# Designing a nanobody against a luciferase domain-containing protein

The target is a luciferase domain-containing protein from Streptosporangiales.

Target sequence, possibly a single domain of the protein: MAGMTAWRRTAERHGPYVARAVAEFRSWPALAVSDTRRGPKFAVHGTEILRLSGADEVQVRLTAPAIDRLAPYLRECGQVQACPDRAWVAVQVDAEPDLDLLFALTSVAIKEHVA

Starting nanobody, numbered sequentially along the chain: QVQLVESGGGVVQPGRSLRLSCAASGFIDDILVEGWYRQAPGKQRELVASINPIIGYINYADSVKGRFTISRDNSKNTMYLQMNSLKPEDTAVYYCAKLALDDGELRQYWGQGTQVTVSS

Predicted complex (target, then binder):
Amino acid sequence: MAGMTAWRRTAERHGPYVARAVAEFRSWPALAVSDTRRGPKFAVHGTEILRLSGADEVQVRLTAPAIDRLAPYLRECGQVQACPDRAWVAVQVDAEPDLDLLFALTSVAIKEHVA
Amino acid sequence: QVQLVESGGGVVQPGRSLRLSCAASGFIDDILVEGWYRQAPGKQRELVASINPIIGYINYADSVKGRFTISRDNSKNTMYLQMNSLKPEDTAVYYCAKLALDDGELRQYWGQGTQVTVSS
């Protein structure tokens, strides 16, 4: 039950797909997880690359150069939106295919922060 | 251009099995997710099964869990969908698809589809 306090806050603030994504991210070897009073933080080499920004939204730090390079594909993804911070994109996650895209983009973000 | 080619579709009776194969005509670098989608007449294309080969995450539609198994043979560069205990509701065109970070760009590949018909 010790983990339920942190997960309870996450589950209470997030829809079912974001909650599932967070649970999966905890198992990713490349992501360092820190549990905080505001929820879990996920980092690569000390840089936070995921933000739990809404009930059905996860933001991913792809970096500005990667976003520019990937723009032709990302513009066609209705579930992906720009963020004010140009290093991040927002991913809407409210269906099964959205999880696949979120995990794919998170894999790209990891590659950008370990290279 | 690299093309995906599905095979293994056909007409079978309920309760029988089929195995679909997906082969690529060339090399695709850094596959981020690959899997199977299906589309029945008058319905939208839906996810059946997918695998993120980087992290090993496998996703199945609820309607196929326990009956279908996605797998990959890296030595043959081929992805498979084992379909057991087939039901009439599984009747659809099955597509394989891949999303890759290929040559620095995100590219999505689709096959032409293979028909699976389950009827008594």
């Amino acid at each position: 039950m010790a983990g339920m306090t942190a997960w309870r806050r996450t589950a209470e603030r997030h829809g079912p797909y974001v909650a599932r994504a967070v649970a999966e991210f905890r198992s990713w070897p490349a992501l360092a997880v820190s549990d905080t009073r505001r929820g879990p933080k996920f980092a690569v080499h000390g840089t936070e690359i995921l933000r739990l920004s809404g009930a059905d939204e996860v933001q991913v730090r792809l970096t500005a150069p990667a976003i520019d390079r990937l723009a032709p594909y990302l513009r066609e993804c209705g579930q992906v939106q720009a963020c004010p911070d140009r290093a991040w994109v927002a991913v809407q996650v409210d269906a099964e295919p959205d999880l696949d895209l979120l995990f794919a983009l998170t894999s790209v973000a990891i590659k950008e922060h370990v290279a | 251009q690299v093309q995906l080619v599905e095979s293994g579709g056909g007409v079978v009776q309920p309760g029988r099995s089929l195995r679909l194969s997906c082969a690529a005509s060339g090399f695709i670098d850094d596959i981020l997710v690959e899997g199977w989608y299906r589309q029945a007449p008058g319905k939208q294309r839906e996810l059946v099964a997918s695998i993120n080969p980087i992290i090993g995450y496998i996703n199945y539609a609820d309607s196929v869990k326990g009956r279908f198994t996605i797998s990959r043979d890296n030595s043959k560069n081929t992805m498979y969908l084992q379909m057991n205990s087939l039901k009439p509701e599984d009747t659809a065109v099955y597509y394989c698809a891949k999303l890759a970070l290929d040559d620095g760009e995100l590219r999505q590949y689709w096959g032409q589809g293979t028909q699976v018909t389950v009827s008594s």

Every structure and outcome here is a computed prediction, with no binding measurement behind it.

## Asp30→Glu

What happens when Asp30 in the binder's CDR1 becomes glutamate?

Result: The mutant outperforms the starting design in silico and becomes the baseline. Asp30 forms a salt bridge with target Lys111, and Glu30 keeps that bridge while also packing against the lysine. The extra methylene probably lets the side chain lie along its partner with the charges still paired.

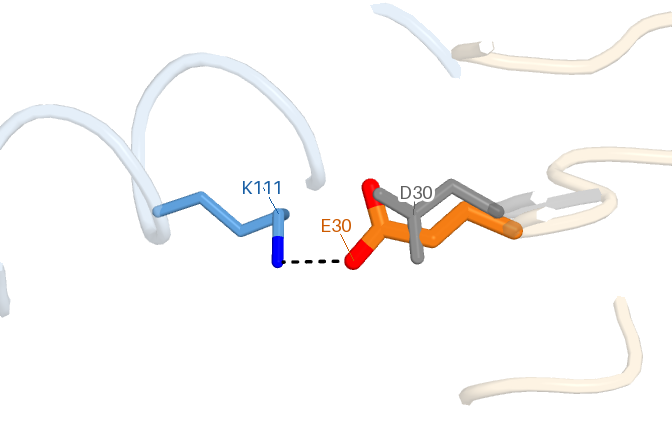
Asp30→Glu beside target Lys111, with the old side chain in gray, the new one in orange and the target residue in blue. In every panel, a dashed line is a polar contact in that particular model; some don't hold up in repeat predictions, and the text doesn't count them.

## Tyr57→Arg

How does arginine fare in place of Tyr57 in the binder's CDR2?

Result: It underperforms the baseline by a wide margin in silico, so tyrosine stays. Tyr57 hydrogen-bonds to target Arg20 and rests against Glu24 and Phe103, whereas the mutant has no reliably predicted binding position. Losing the ring and bringing a positive charge near Arg20 may both contribute.

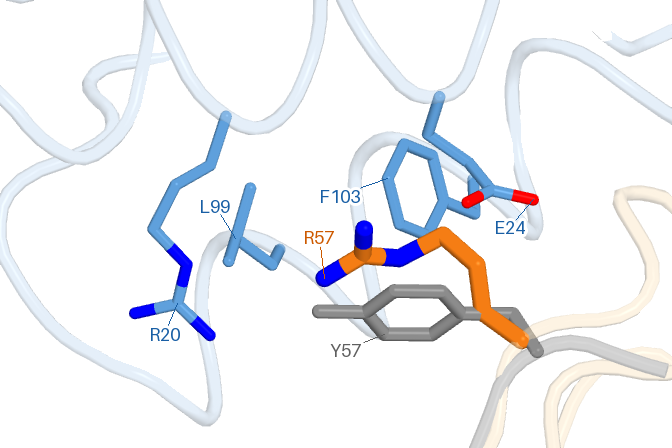
Tyr57→Arg overlaid on the earlier design's pose, with target Arg20, Glu24, Leu99 and Phe103.

## Ser50→Lys

Suppose Ser50, also in CDR2, becomes lysine: what follows?

Result: In silico, the mutant underperforms severely and is set aside. Ser50 hydrogen-bonds to target Asp100; with lysine, no convincing complex emerges. Although lysine could in principle pair with aspartate, this spot seems to need a small hydrogen-bonding group.

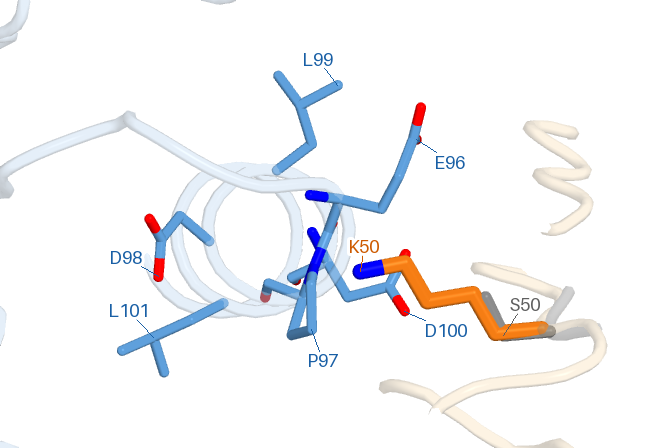
Ser50→Lys superimposed on the earlier pose, with target residues Glu96 through Leu101.

## Glu105→Leu

What comes of exchanging Glu105 in the binder's CDR3 for leucine?

Result: This substitution outperforms the baseline in silico and is carried forward with Glu30. Glutamate only grazes target Leu70, and leucine only grazes Arg69 and Leu70, so the contacts do not explain the gain. One possibility is that an uncharged side chain is easier to accommodate beside hydrophobic Leu70.

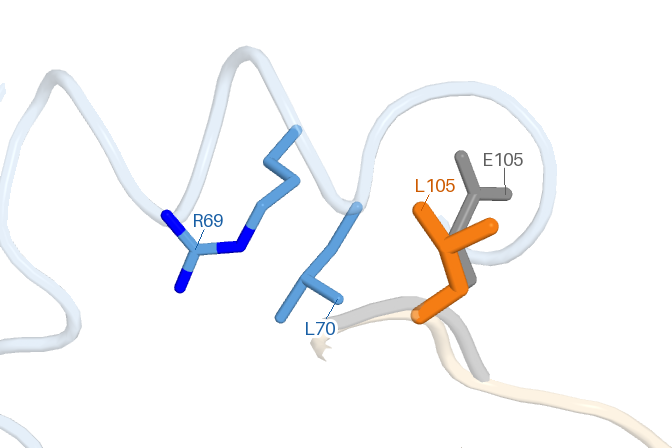
Glu105→Leu with target Arg69 and Leu70.

## Ile55→Asp

What does aspartate do in place of Ile55 in CDR2?

Result: The design underperforms heavily in silico, and the baseline stands. Ile55 nestles against target Trp28 and Phe103, but the mutant cannot be placed on the target with confidence. A carboxylate is costly to remove from water, and these aromatic rings probably offer little in return.

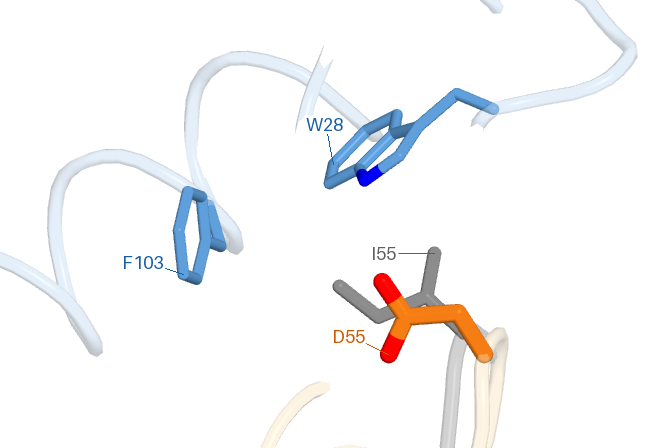
Ile55→Asp laid over the earlier pose, with target Trp28 and Phe103.

## Ile55→Gly

And if the same isoleucine becomes glycine?

Result: Glycine underperforms the baseline in silico, though less drastically than aspartate, and is not kept. The packing of position 55 against target Trp28 and Phe103 gives way to a faint touch on Glu24, while binder Ile54 gains packing against target Ser107. Together, the two mutants suggest that losing the hydrophobic side chain hurts and that adding a negative charge hurts further.

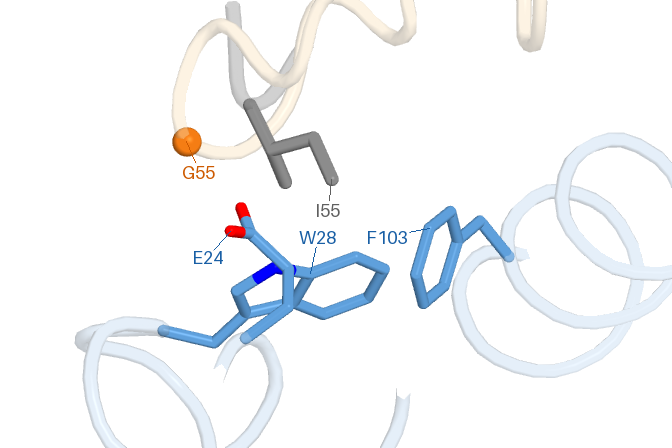
Ile55→Gly with target Glu24, Trp28 and Phe103.

## Leu32→Ser

How does the design respond when Leu32 in CDR1 becomes serine?

Result: It falls far below the baseline in silico, so leucine is retained. Leu32 sits against target Ala104, and the serine mutant yields no dependable complex. A short polar side chain probably cannot cover the alanine's methyl group as leucine does.

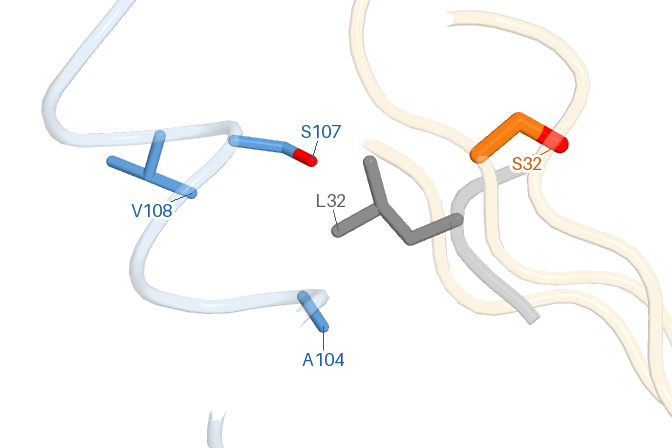
Leu32→Ser with target Ala104, Ser107 and Val108.

## Leu99→Phe

What would you expect from phenylalanine in place of the binder's Leu99, in CDR3?

Result: The mutant greatly underperforms in silico and is dropped. Binder Leu99 packs against target Tyr73, but with phenylalanine the predicted arrangement becomes uncertain. Aromatic rings can stack only when space and angle permit, and the larger, more rigid side chain may not fit here.

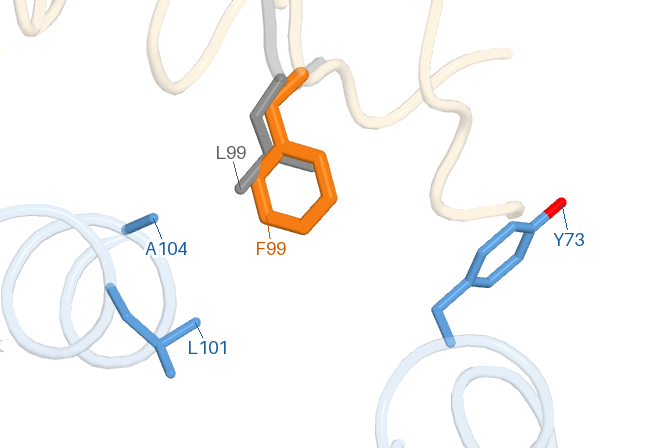
Binder Leu99→Phe with target Tyr73, Leu101 and Ala104.

## Leu32→Tyr

Back in CDR1, what if Leu32 becomes tyrosine?

Result: Tyrosine underperforms sharply in silico, leaving the baseline unchanged. Where leucine contacts target Ala104, the mutant offers no trustworthy pose to inspect. Since both serine and tyrosine do poorly, the position appears to favor a medium-sized, nonpolar side chain.

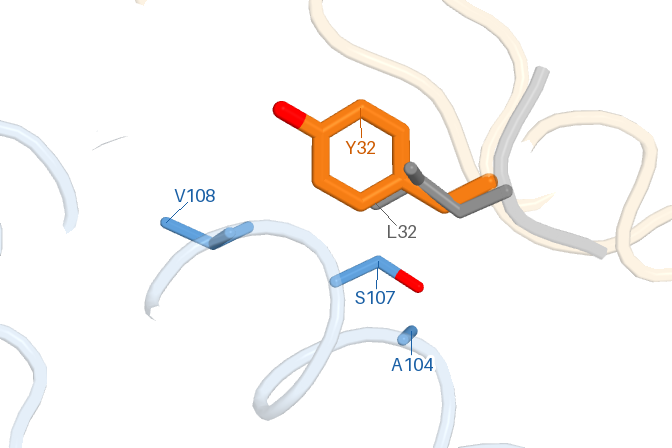
Leu32→Tyr with target Ala104, Ser107 and Val108.

## Leu101→Trp

Where does tryptophan at the binder's Leu101, in CDR3, leave the design?

Result: It ends up far behind the baseline in silico, and leucine remains. Binder Leu101 leans on target Lys111, whose side chain is hydrocarbon up to its charged tip. The mutant has no well-defined binding mode, perhaps because the bulky indole crowds this part of the target helix.

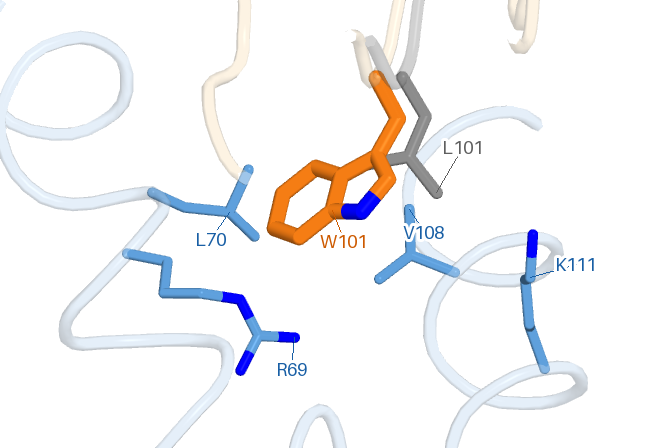
Binder Leu101→Trp with target Arg69, Leu70, Val108 and Lys111.

## Leu106→Val

What is the effect of changing Leu106 in CDR3 to valine?

Result: By a large margin, the mutant underperforms in silico and is discarded. Leu106 packs against target Leu70 and Tyr73, while the valine design lacks a reliable placement. Valine is also hydrophobic, but it is shorter and branches closer to the backbone, so reach and shape probably matter here.

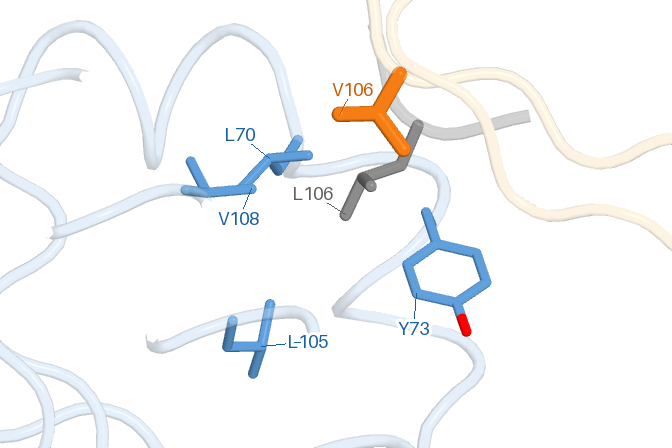
Leu106→Val with target Leu70, Tyr73, Leu105 and Val108.

## Ser50→Val

Returning to CDR2, how does valine compare with Ser50?

Result: Valine underperforms badly in silico, so serine stays. Its side chain cannot make serine's hydrogen bond to target Asp100, and no credible complex is predicted. With both long, charged lysine and compact, nonpolar valine disfavored, the likely requirement is a small side chain bearing a hydroxyl.

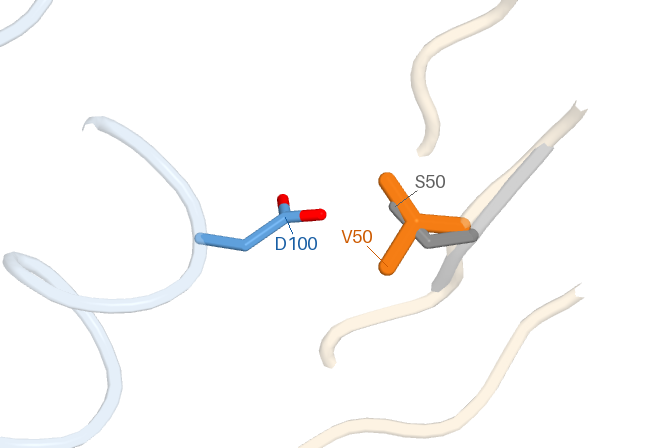
Ser50→Val overlaid on the earlier pose, with target Asp100.

## Ile54→Ser

What changes when Ile54 in CDR2 gives way to serine?

Result: The substitution underperforms the baseline in silico and is not adopted. Either residue merely brushes target Ser107, but in the mutant the neighboring binder Ile55 loses its packing against target Phe103. Ile54 may therefore help indirectly, by holding the loop in a useful shape.

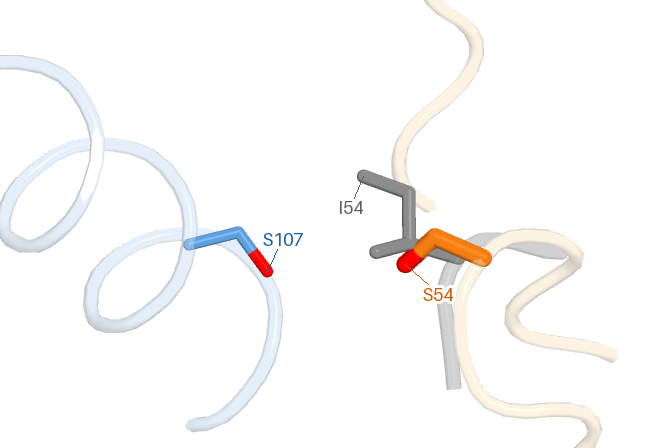
Ile54→Ser with target Ser107.

## Glu30→Trp

How does tryptophan do in place of the Glu30 now in CDR1?

Result: In silico it underperforms dramatically, and glutamate is kept. Glu30 both packs against target Lys111 and forms a salt bridge with it, whereas the mutant's position on the target is unresolved. Tryptophan lacks the negative charge that aspartate and glutamate share, which may explain the loss, although its bulk could also interfere.

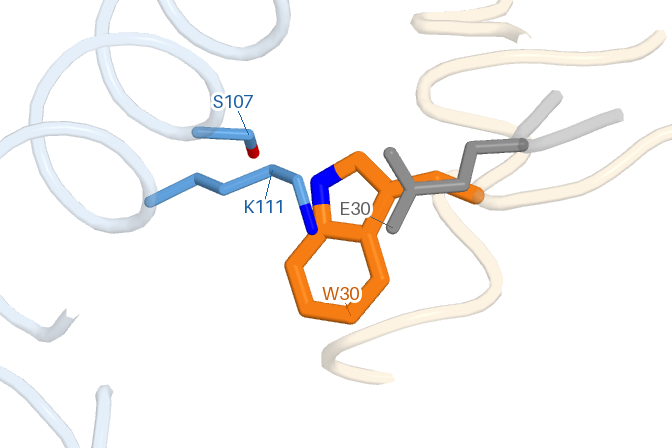
Glu30→Trp with target Ser107 and Lys111.

## Asn52→Leu

Suppose Asn52 in CDR2 becomes leucine: which way does the design move?

Result: The mutant underperforms steeply in silico, so the baseline holds. Asn52 makes only glancing contact with target Phe103, Ala104 and Ser107, yet leucine leaves the complex without a dependable prediction. Such light contacts do not account for the drop; asparagine may support the loop's conformation or occupy a space unsuited to leucine.

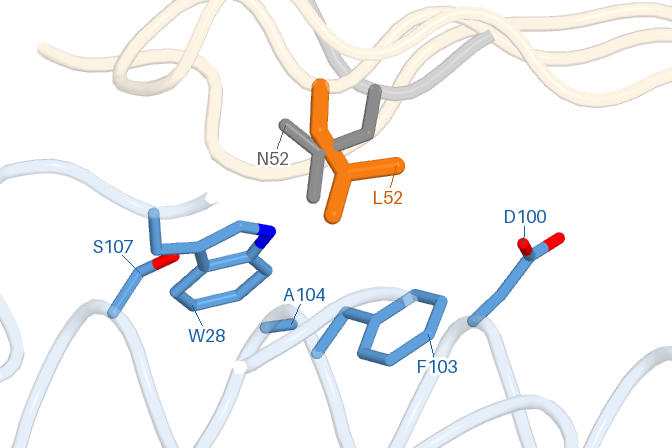
Asn52→Leu with target Trp28, Asp100, Phe103, Ala104 and Ser107.

## Tyr57→Lys

What about lysine in place of Tyr57 in CDR2?

Result: Lysine underperforms the baseline by a long way in silico and is rejected. Tyrosine's hydrogen bond to target Arg20 and its packing against Glu24 and Phe103 give way to an uncertain pose. As with arginine, a flexible cation seems a poor replacement for a hydroxyl-bearing ring, even with acidic Glu24 nearby.

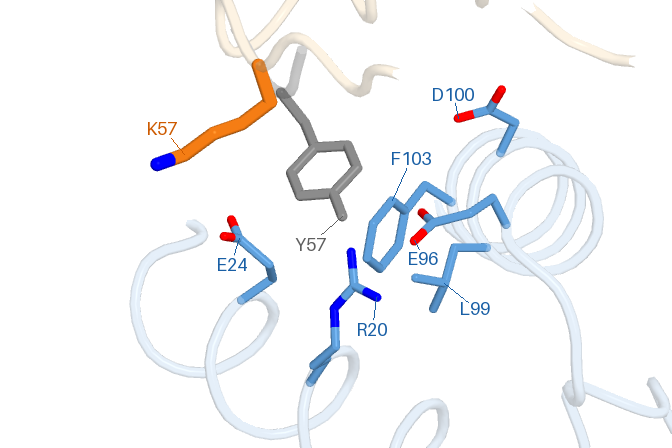
Tyr57→Lys superimposed on the earlier pose, with target Arg20, Glu24, Glu96, Leu99, Asp100 and Phe103.

## Gln108→Glu

What follows when the binder's Gln108, in CDR3, becomes glutamate?

Result: The mutant outperforms the baseline in silico, and the substitution is kept. Gln108 hydrogen-bonds to and packs against target Tyr73 in the starting design, but hardly reaches it in the current baseline. Glu108 restores both interactions, plausibly because a carboxylate accepts a hydrogen bond from the tyrosine hydroxyl more strongly than a similarly shaped amide does.

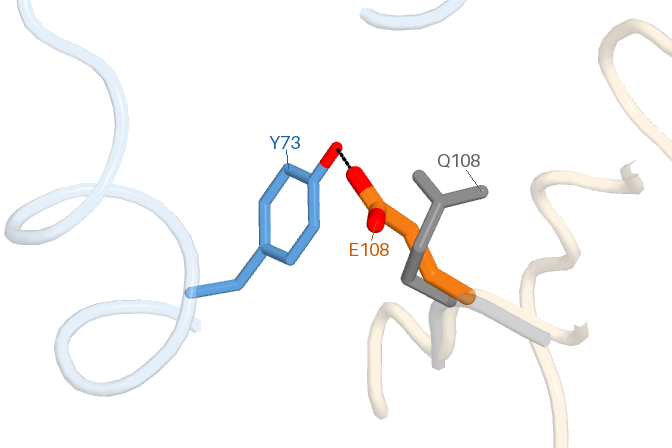
Gln108→Glu with target Tyr73.

## Asp30→Glu/Glu105→Leu/Gln108→Glu

The best design overall carries Asp30→Glu/Glu105→Leu/Gln108→Glu. It far outperforms the starting nanobody in silico, and its interface is predicted with confidence.

Final sequence: QVQLVESGGGVVQPGRSLRLSCAASGFIDEILVEGWYRQAPGKQRELVASINPIIGYINYADSVKGRFTISRDNSKNTMYLQMNSLKPEDTAVYYCAKLALDDGLLREYWGQGTQVTVSS

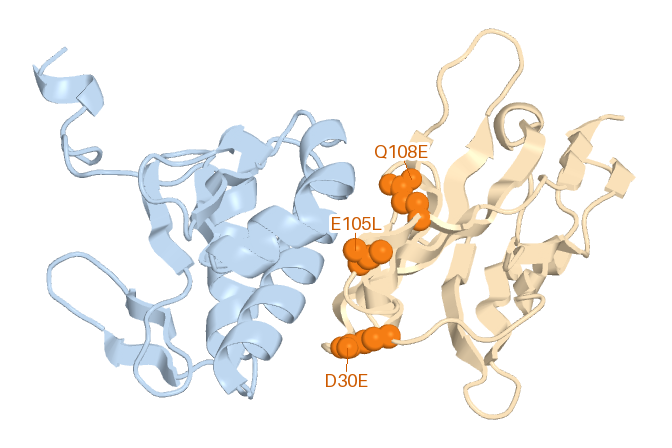
The whole final complex, with the target in pale blue, the binder in pale orange and the side chains that differ from the start as orange spheres.

So what does this target want from a binder? On its largely helical surface, the predictions favor aliphatic side chains of closely matched size. Binder Leu32 covers target Ala104, and binder Ile55 meets target Trp28 and Phe103. In CDR3, Leu99 packs against target Tyr73, Leu106 against target Leu70 and Tyr73, and Leu101 against target Val108 and Lys111.

The predictions also favor particular polar partners on the binder: glutamate at 30 for target Lys111, a small hydroxyl at 50 for target Asp100, and glutamate at 108 for target Tyr73. Tyrosine at 57 combines both roles, hydrogen-bonding to target Arg20 while packing against Glu24 and Phe103. Binder Asn52, Ile54 and Leu105 are preferred over the alternatives tried, despite making little direct contact.

Other modelled contacts remain untested by substitution. Binder Val33 and Asn59 meet target Asp100, Asn59 and framework Leu47 meet target Glu96, and the backbone of binder Gly104 hydrogen-bonds to target Arg69.

For predicted binding, the changes to avoid in the binder are large aromatics at 30, 32, 99 and 101, smaller side chains at 32, 54, 55 and 106, a negative charge at 55, a positive charge at 57, and loss of the small polar residues at 50 and 52. The favored design keeps its fitted hydrophobic contacts and makes modest adjustments of length and charge around them.